Biochemist: The target is an Ig-like domain-containing protein from Thalassovita: MDCECTNEENKLNTFLKCLVVGAVAALPTVSQAAKTKAPIEMHCKVKGAEPGDWISPDILVQWTPGSNNAKVYDLVIDHFFGEPIDAKVIRDDKKILSVDWVLRNIREPDGFTVDVFTYNLRFNKRTQKATFNARPNDFLNTFGGRGTCVEVSE

The starting binder is a nanobody: QVQLVESGGGSVQAGGSLRLSCAASGNIRSIKIAGWFRQAPGKEREGVAALLVAMGRSYYADSVKGRFTVSLDNAKNTVYLQMNSLKPEDTALYYCAARDKLIFGDLLDEKKYNYWGQGTQVTVSA

In silico complex, binder last:
Amino acid sequence: MDCECTNEENKLNTFLKCLVVGAVAALPTVSQAAKTKAPIEMHCKVKGAEPGDWISPDILVQWTPGSNNAKVYDLVIDHFFGEPIDAKVIRDDKKILSVDWVLRNIREPDGFTVDVFTYNLRFNKRTQKATFNARPNDFLNTFGGRGTCVEVSE
Amino acid sequence: QVQLVESGGGSVQAGGSLRLSCAASGNIRSIKIAGWFRQAPGKEREGVAALLVAMGRSYYADSVKGRFTVSLDNAKNTVYLQMNSLKPEDTALYYCAARDKLIFGDLLDEKKYNYWGQGTQVTVSA
């Protein structure tokens, strides 16, 4: 009661003192971290890409550090879905952000169809360089692109 | 089709604030980009602010950056322009505009917009 041990953050908060005697205190690691962070928005420009390409010339990525969820929006996504789609953060450490998203049930009027079209972004936080890969399932074709991403500011 | 109706214009002393509203109706889910433009007497119409609706990303002309803020209220289908620290040079007829297709590039280029309101007058006296 008198000591409010907030489990976590033992590393950054030194004002909390709790005496643990003879116990294996498995604190929950995190969690709570803390505060909700604002999302980061990035604008990626893909070198040499054209508006009709499967890897778009402009790709917007929004994610919150610490979350495994993101949003992605580009001309392809707008064409098929009309709004940003969910993406997964595969890696988010000090060096690399990697994000995957999937376009499902793609149908064009000319009869082109793909049930699953998988995309990956790999972004180097130090150099601001990015690579993009996309692969429609059941096809040997892959699509790639290289570019740079910068955080969007107002 | 989309209809846009501006409101909130008026007269104010320099240093004052106004908030313009742009109520959208019709096929509003088609709107990808919203913008604010203004035309002072004897001048060409110029872009003031724009909003990429789906991501909430804002753009501003250099002359208003830091003083004006564009925002969206999804529940009311209304785009706002908060204008602070107003100057006599901000006196103009202000227009709300929208585009129903996504683009990137200069979102303050009026040629990119295909729906327009009638305008609301803002007058800033010294």

Where do they meet?

Structural biologist: On target strands bearing Glu41, His43, Asp58, Leu60 and Tyr73, beside helical Leu75 and Asp78 and a loop with Pro84. The nanobody contributes Lys32 from CDR1, Ala54, Met55 and Arg57 from CDR2, and Leu102 and Phe104 from CDR3. Numbering is sequential along each chain. Every structure and binding effect here is computed, not measured.

Biochemist: With that nanobody as the baseline, what happens if it carries Leu52 to Gln, Met55 to Leu and Phe104 to Arg?

Structural biologist: Predicted binding deteriorates, and the candidate has no reliable placement. Leu52, Met55 and Phe104 all lie near target Leu60, so added polarity may suit that greasy spot poorly.

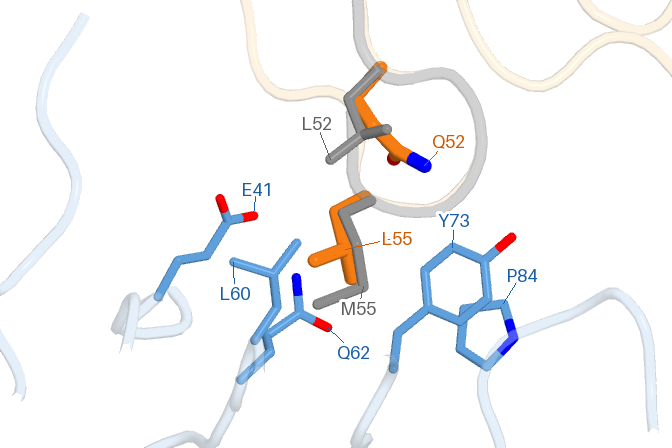
Met55 to Leu and Leu52 to Gln overlaid on the earlier pose, with old side chains gray, new ones orange and target residues, including Leu60 and Tyr73, blue. Here and below, any dashes link polar atoms that lie close in one sampled model; the discussion ignores those that don't recur across predictions.

Biochemist: Would Met55 to Phe alone beat the baseline?

Structural biologist: Probably not; it is predicted to fall short. Met55 rests against target Leu60, Tyr73 and Pro84. A ring seems reasonable there, but the pose becomes uncertain, leaving the loss unexplained.

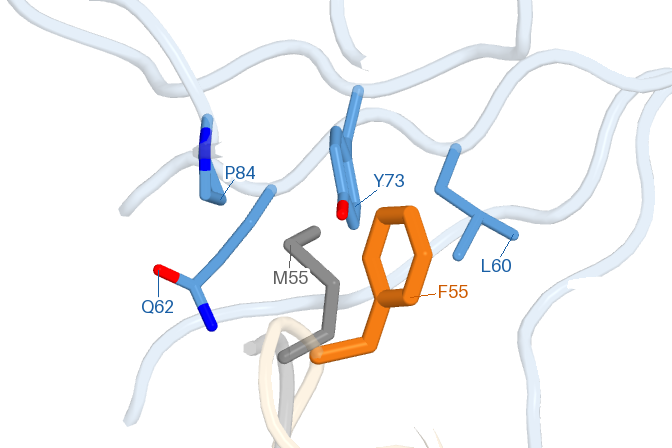
Met55 to Phe overlaid on the earlier pose, near target Leu60, Tyr73 and Pro84.

Biochemist: Is Phe104 to Leu worth pursuing?

Structural biologist: Not on this baseline; modelled binding is worse. Phe104 covers target Asp58 and Leu60, and with no dependable pose I can't say what leucine does instead.

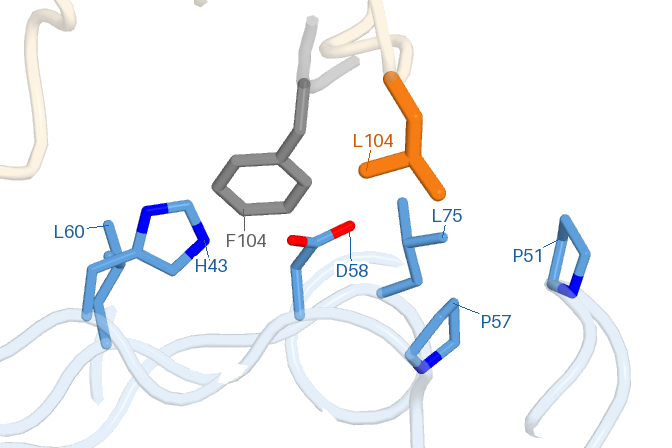
Phe104 to Leu overlaid on the earlier pose, near target Asp58 and Leu60.

Biochemist: Do Lys32 to Tyr, Met55 to Glu and Leu102 to Phe enhance affinity?

Structural biologist: No, predicted affinity is diminished, and the placement is doubtful. Tyrosine cannot keep Lys32's salt bridge to target Asp78, glutamate brings charge to a hydrophobic patch, and phenylalanine adds bulk by target Tyr73 and Leu75. Any could contribute.

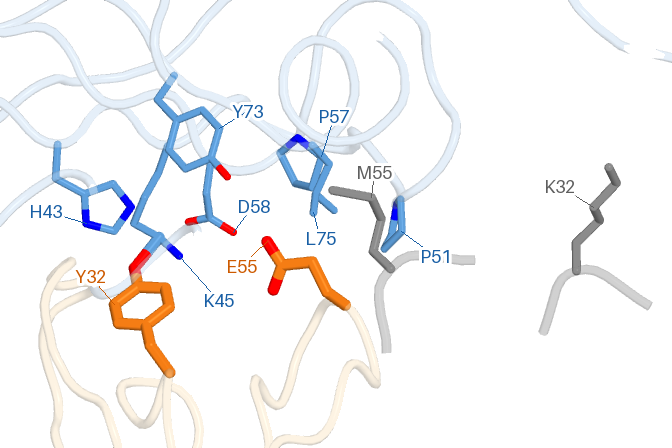
Met55 to Glu and Lys32 to Tyr, with target residues including Asp58, Tyr73 and Leu75.

Biochemist: What does Ala54 to Asp do?

Structural biologist: Binding probably deteriorates, with no clear pose predicted. Ala54 nestles against target Tyr73 and Pro84, where burying a carboxylate would plausibly be costly.

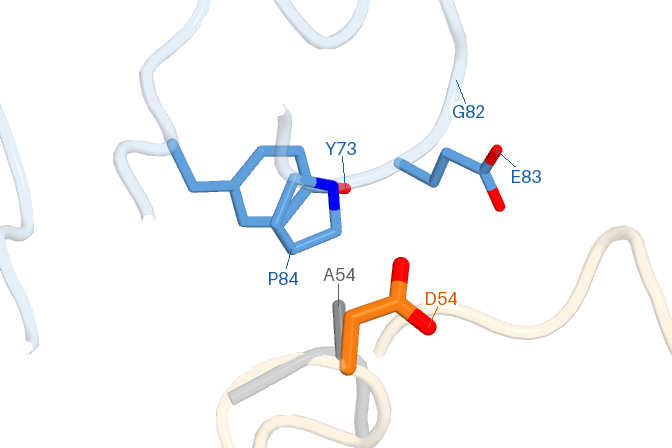
Ala54 to Asp overlaid on the earlier pose, near target Tyr73 and Pro84.

Biochemist: Would Met55 to Leu, Arg57 to Val and Phe104 to Leu beat the baseline?

Structural biologist: They are expected to fall short, again without a trustworthy pose. Valine cannot reproduce Arg57's hydrogen bond to target His43, though two hydrophobic contacts change too.

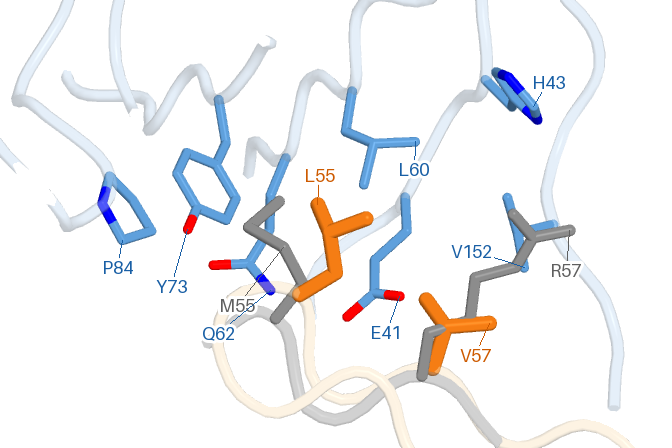
Met55 to Leu and Arg57 to Val overlaid on the earlier pose, near target His43 and Leu60.

Biochemist: Are Arg57 to Ser, Ser58 to Ala and Ile103 to Glu worth pursuing?

Structural biologist: Yes, predicted binding is far better, and this becomes the baseline. Ser57 hydrogen-bonds to target Glu41 instead of His43, Ala58 grazes the target's tail, and Glu103 makes no steady contact. Binder Leu52, Met55 and Tyr59 gain contacts with target Tyr73, Lys71 and Val152, respectively. A short polar residue may let CDR2 settle closer, but the credit is shared.

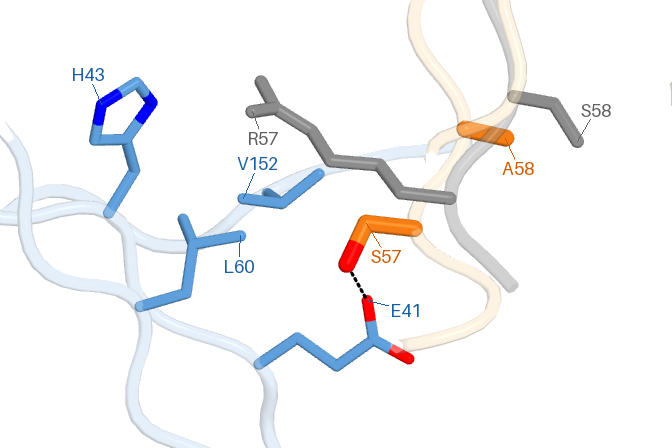
Arg57 to Ser and Ser58 to Ala, near target Glu41, His43 and Val152.

Biochemist: Do Leu52 to Phe, Leu102 to Asn and Phe104 to Trp enhance affinity?

Structural biologist: No, computed affinity is greatly diminished. The pose shifts, Phe52 loses target Tyr73, and Trp104 leaves target Leu60. Asn102 only brushes target Leu75 and Asp78, where leucine sat firmly, suggesting lost hydrophobic contact.

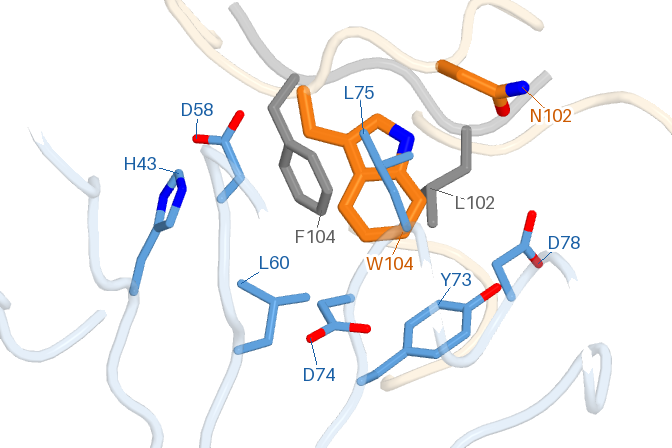
Phe104 to Trp and Leu102 to Asn, near target Leu60, Tyr73 and Leu75.

Biochemist: What happens with Phe104 to Leu on this baseline?

Structural biologist: Predicted binding improves, so it is carried forward. In a shifted pose, Leu104 keeps target Asp58 and Leu60, trades Leu75 for His43, and makes backbone hydrogen bonds with Lys45 and Asp58. Binder Tyr59 gains a hydrogen bond to target Glu41, though Leu102 loses target Asp78. This change hurt earlier, so its value apparently depends on the surrounding residues.

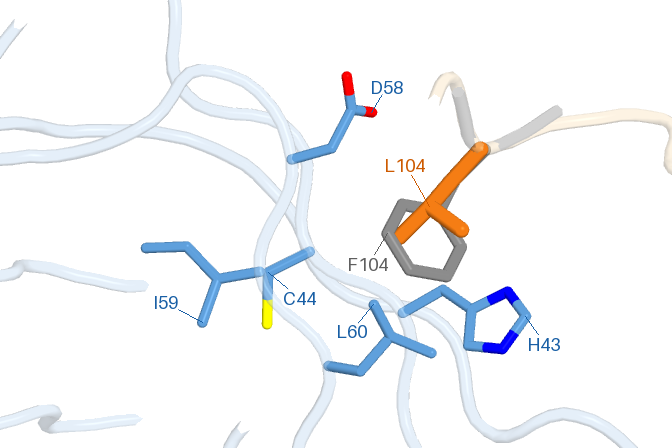
Phe104 to Leu, with the old binder laid onto the new pose, near target His43, Asp58 and Leu60.

Biochemist: Would Leu52 to Met, Ala58 to Lys and Leu102 to Asn beat the baseline?

Structural biologist: They are predicted to fall far short, with no credible placement. Leu102 lies against target Leu60, Tyr73 and Leu75, which should suit polar asparagine poorly, though its effect isn't isolated.

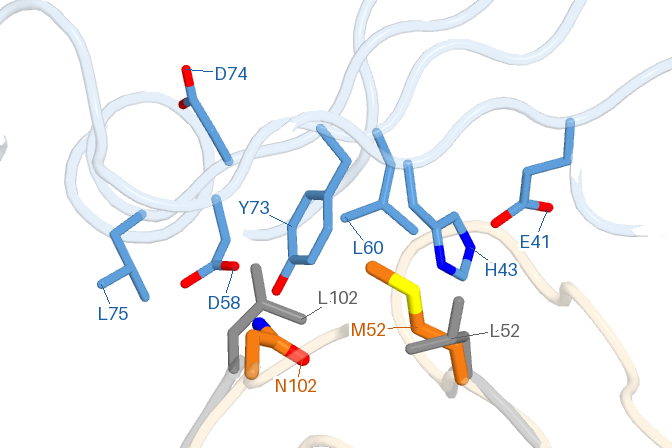
Leu102 to Asn and Leu52 to Met overlaid on the earlier pose, near target Leu60, Tyr73 and Leu75.

Biochemist: Are Met55 to Phe, Lys101 to Pro and Leu107 to Tyr worth pursuing?

Structural biologist: Yes, modelled binding is better, giving a new baseline. The pose shifts, and Phe55 keeps methionine's partners while adding target Glu41 and Lys71. Binder Leu102 regains target Asp78, and Leu104 reaches target Tyr73. In CDR3, Pro101 has no steady contact and Tyr107 hardly any, but they may reshape the loop. Phe55 alone hurt the starting design, so context probably matters.

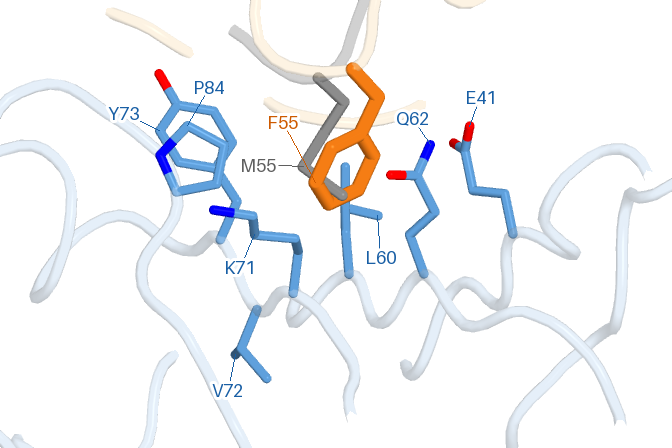
Met55 to Phe, near target Glu41, Leu60, Lys71, Tyr73 and Pro84.

Biochemist: Do Leu52 to Glu, Leu104 to Tyr and Gly105 to Leu enhance affinity?

Structural biologist: No, predicted affinity drops sharply. Glu52 sits near target Glu41, where like charges should repel. Tyr104 and Leu105 both meet target His43, but Tyr104 gives up target Tyr73, and Leu102 loses target Asp78.

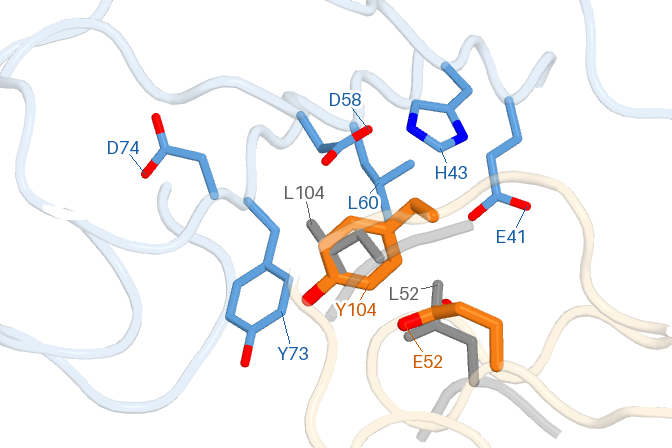
Leu104 to Tyr and Leu52 to Glu, near target Glu41, His43 and Tyr73.

Biochemist: What about simply returning Leu104 to Phe?

Structural biologist: Predicted binding deteriorates. The ring keeps leucine's partners and adds target His43 and Ile59, while binder Tyr107 hydrogen-bonds to that histidine. Phe55 does lose target Glu41, but the contacts don't really explain the decline.

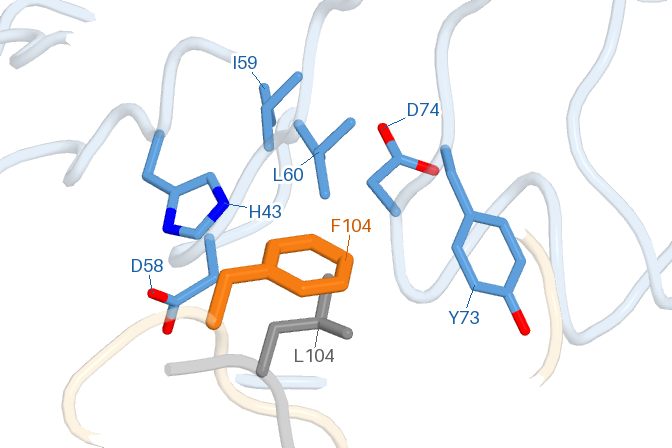
Leu104 to Phe, near target His43, Asp58, Ile59 and Leu60.

Biochemist: Would Gly105 to Ala beat the baseline?

Structural biologist: No, it is expected to fall far short. Gly105 only skims target His43, and alanine makes no steady contact. Yet the pose shifts and Leu104 loses target Tyr73. CDR3 may need a backbone shape that glycine adopts most easily.

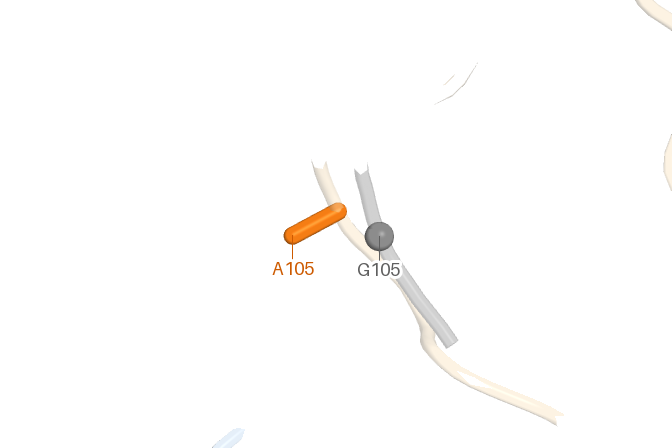
Gly105 to Ala, with the old binder laid onto the new pose and no target residue close enough to draw.

Biochemist: Is Tyr59 to His worth pursuing?

Structural biologist: Not for binding; the prediction is about level, so the baseline stays. His59 gives up the hydrogen bond to target Glu41 and leans on target Val152, while Phe55 gains target Val61. That bond appears replaceable.

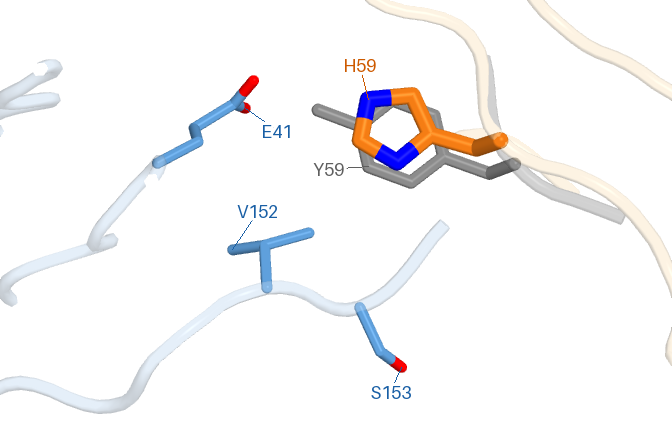
Tyr59 to His, near target Glu41, Val152 and Ser153.

Biochemist: Do Phe55 to Leu, Leu104 to Phe and Asn114 to Asp enhance affinity?

Structural biologist: No, computed affinity is diminished. Smaller Leu55 loses target Glu41, Lys71 and Tyr73, and position 114 in CDR3 has no steady contact either way. Phe104 adds target Asp74 but already hurts alone, so Leu55's share is unclear.

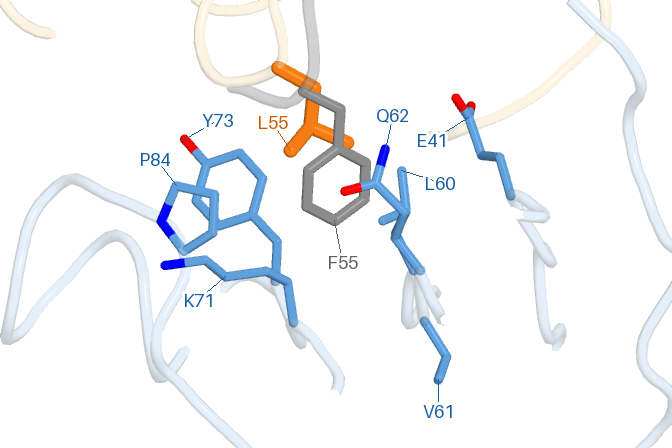
Phe55 to Leu, near target Glu41, Lys71 and Tyr73.

Biochemist: What happens with Phe55 to Leu, Ser57 to Gly and Gly105 to Leu?

Structural biologist: Predicted binding deteriorates greatly, and the pose is unresolved. The candidate removes Phe55's broad ring, the hydroxyl that bonds to target Glu41, and Gly105's flexibility. Each could matter.

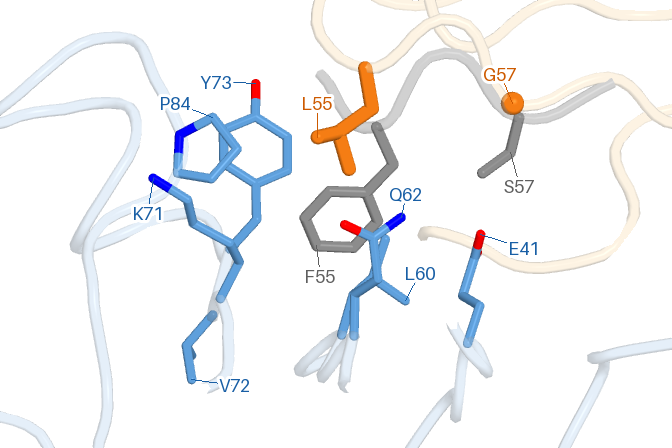
Phe55 to Leu and Ser57 to Gly overlaid on the earlier pose, near target Glu41 and Tyr73.

Biochemist: Which design is best overall?

Structural biologist: The one combining Phe55, Ser57, Ala58, Pro101, Glu103, Leu104 and Tyr107. Its interface is confidently modelled, and its predicted binding far exceeds the starting design's.

Its sequence is: QVQLVESGGGSVQAGGSLRLSCAASGNIRSIKIAGWFRQAPGKEREGVAALLVAFGSAYYADSVKGRFTVSLDNAKNTVYLQMNSLKPEDTALYYCAARDPLELGDYLDEKKYNYWGQGTQVTVSA

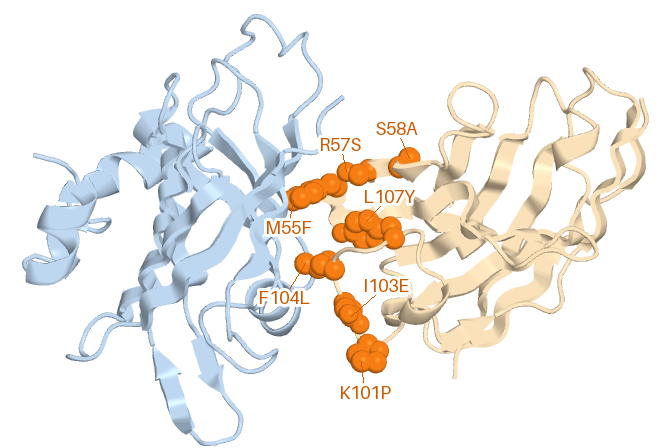
The whole final complex, target pale blue and binder pale orange, with side chains that differ from the start as orange spheres.

Biochemist: So what does this target want?

Structural biologist: The predictions favor hydrophobic cover over target Leu60, Tyr73, Leu75 and Pro84, supplied by small Ala54, aromatic Phe55, and leucines at binder positions 102 and 104. Phe55 and Leu104 appear in improved designs only after other changes. Around them, the favored design has Lys32 salt-bridged to target Asp78, and the hydroxyls of Ser57 and Tyr59 bonded to target Glu41, although histidine serves about equally at 59.

They also favor keeping Gly105 and avoiding aspartate at binder position 54 and, in this final setting, aromatic rings at 104. Acids at 52 or 55 and asparagine at 102 look unfavorable too, though those appear only alongside other changes.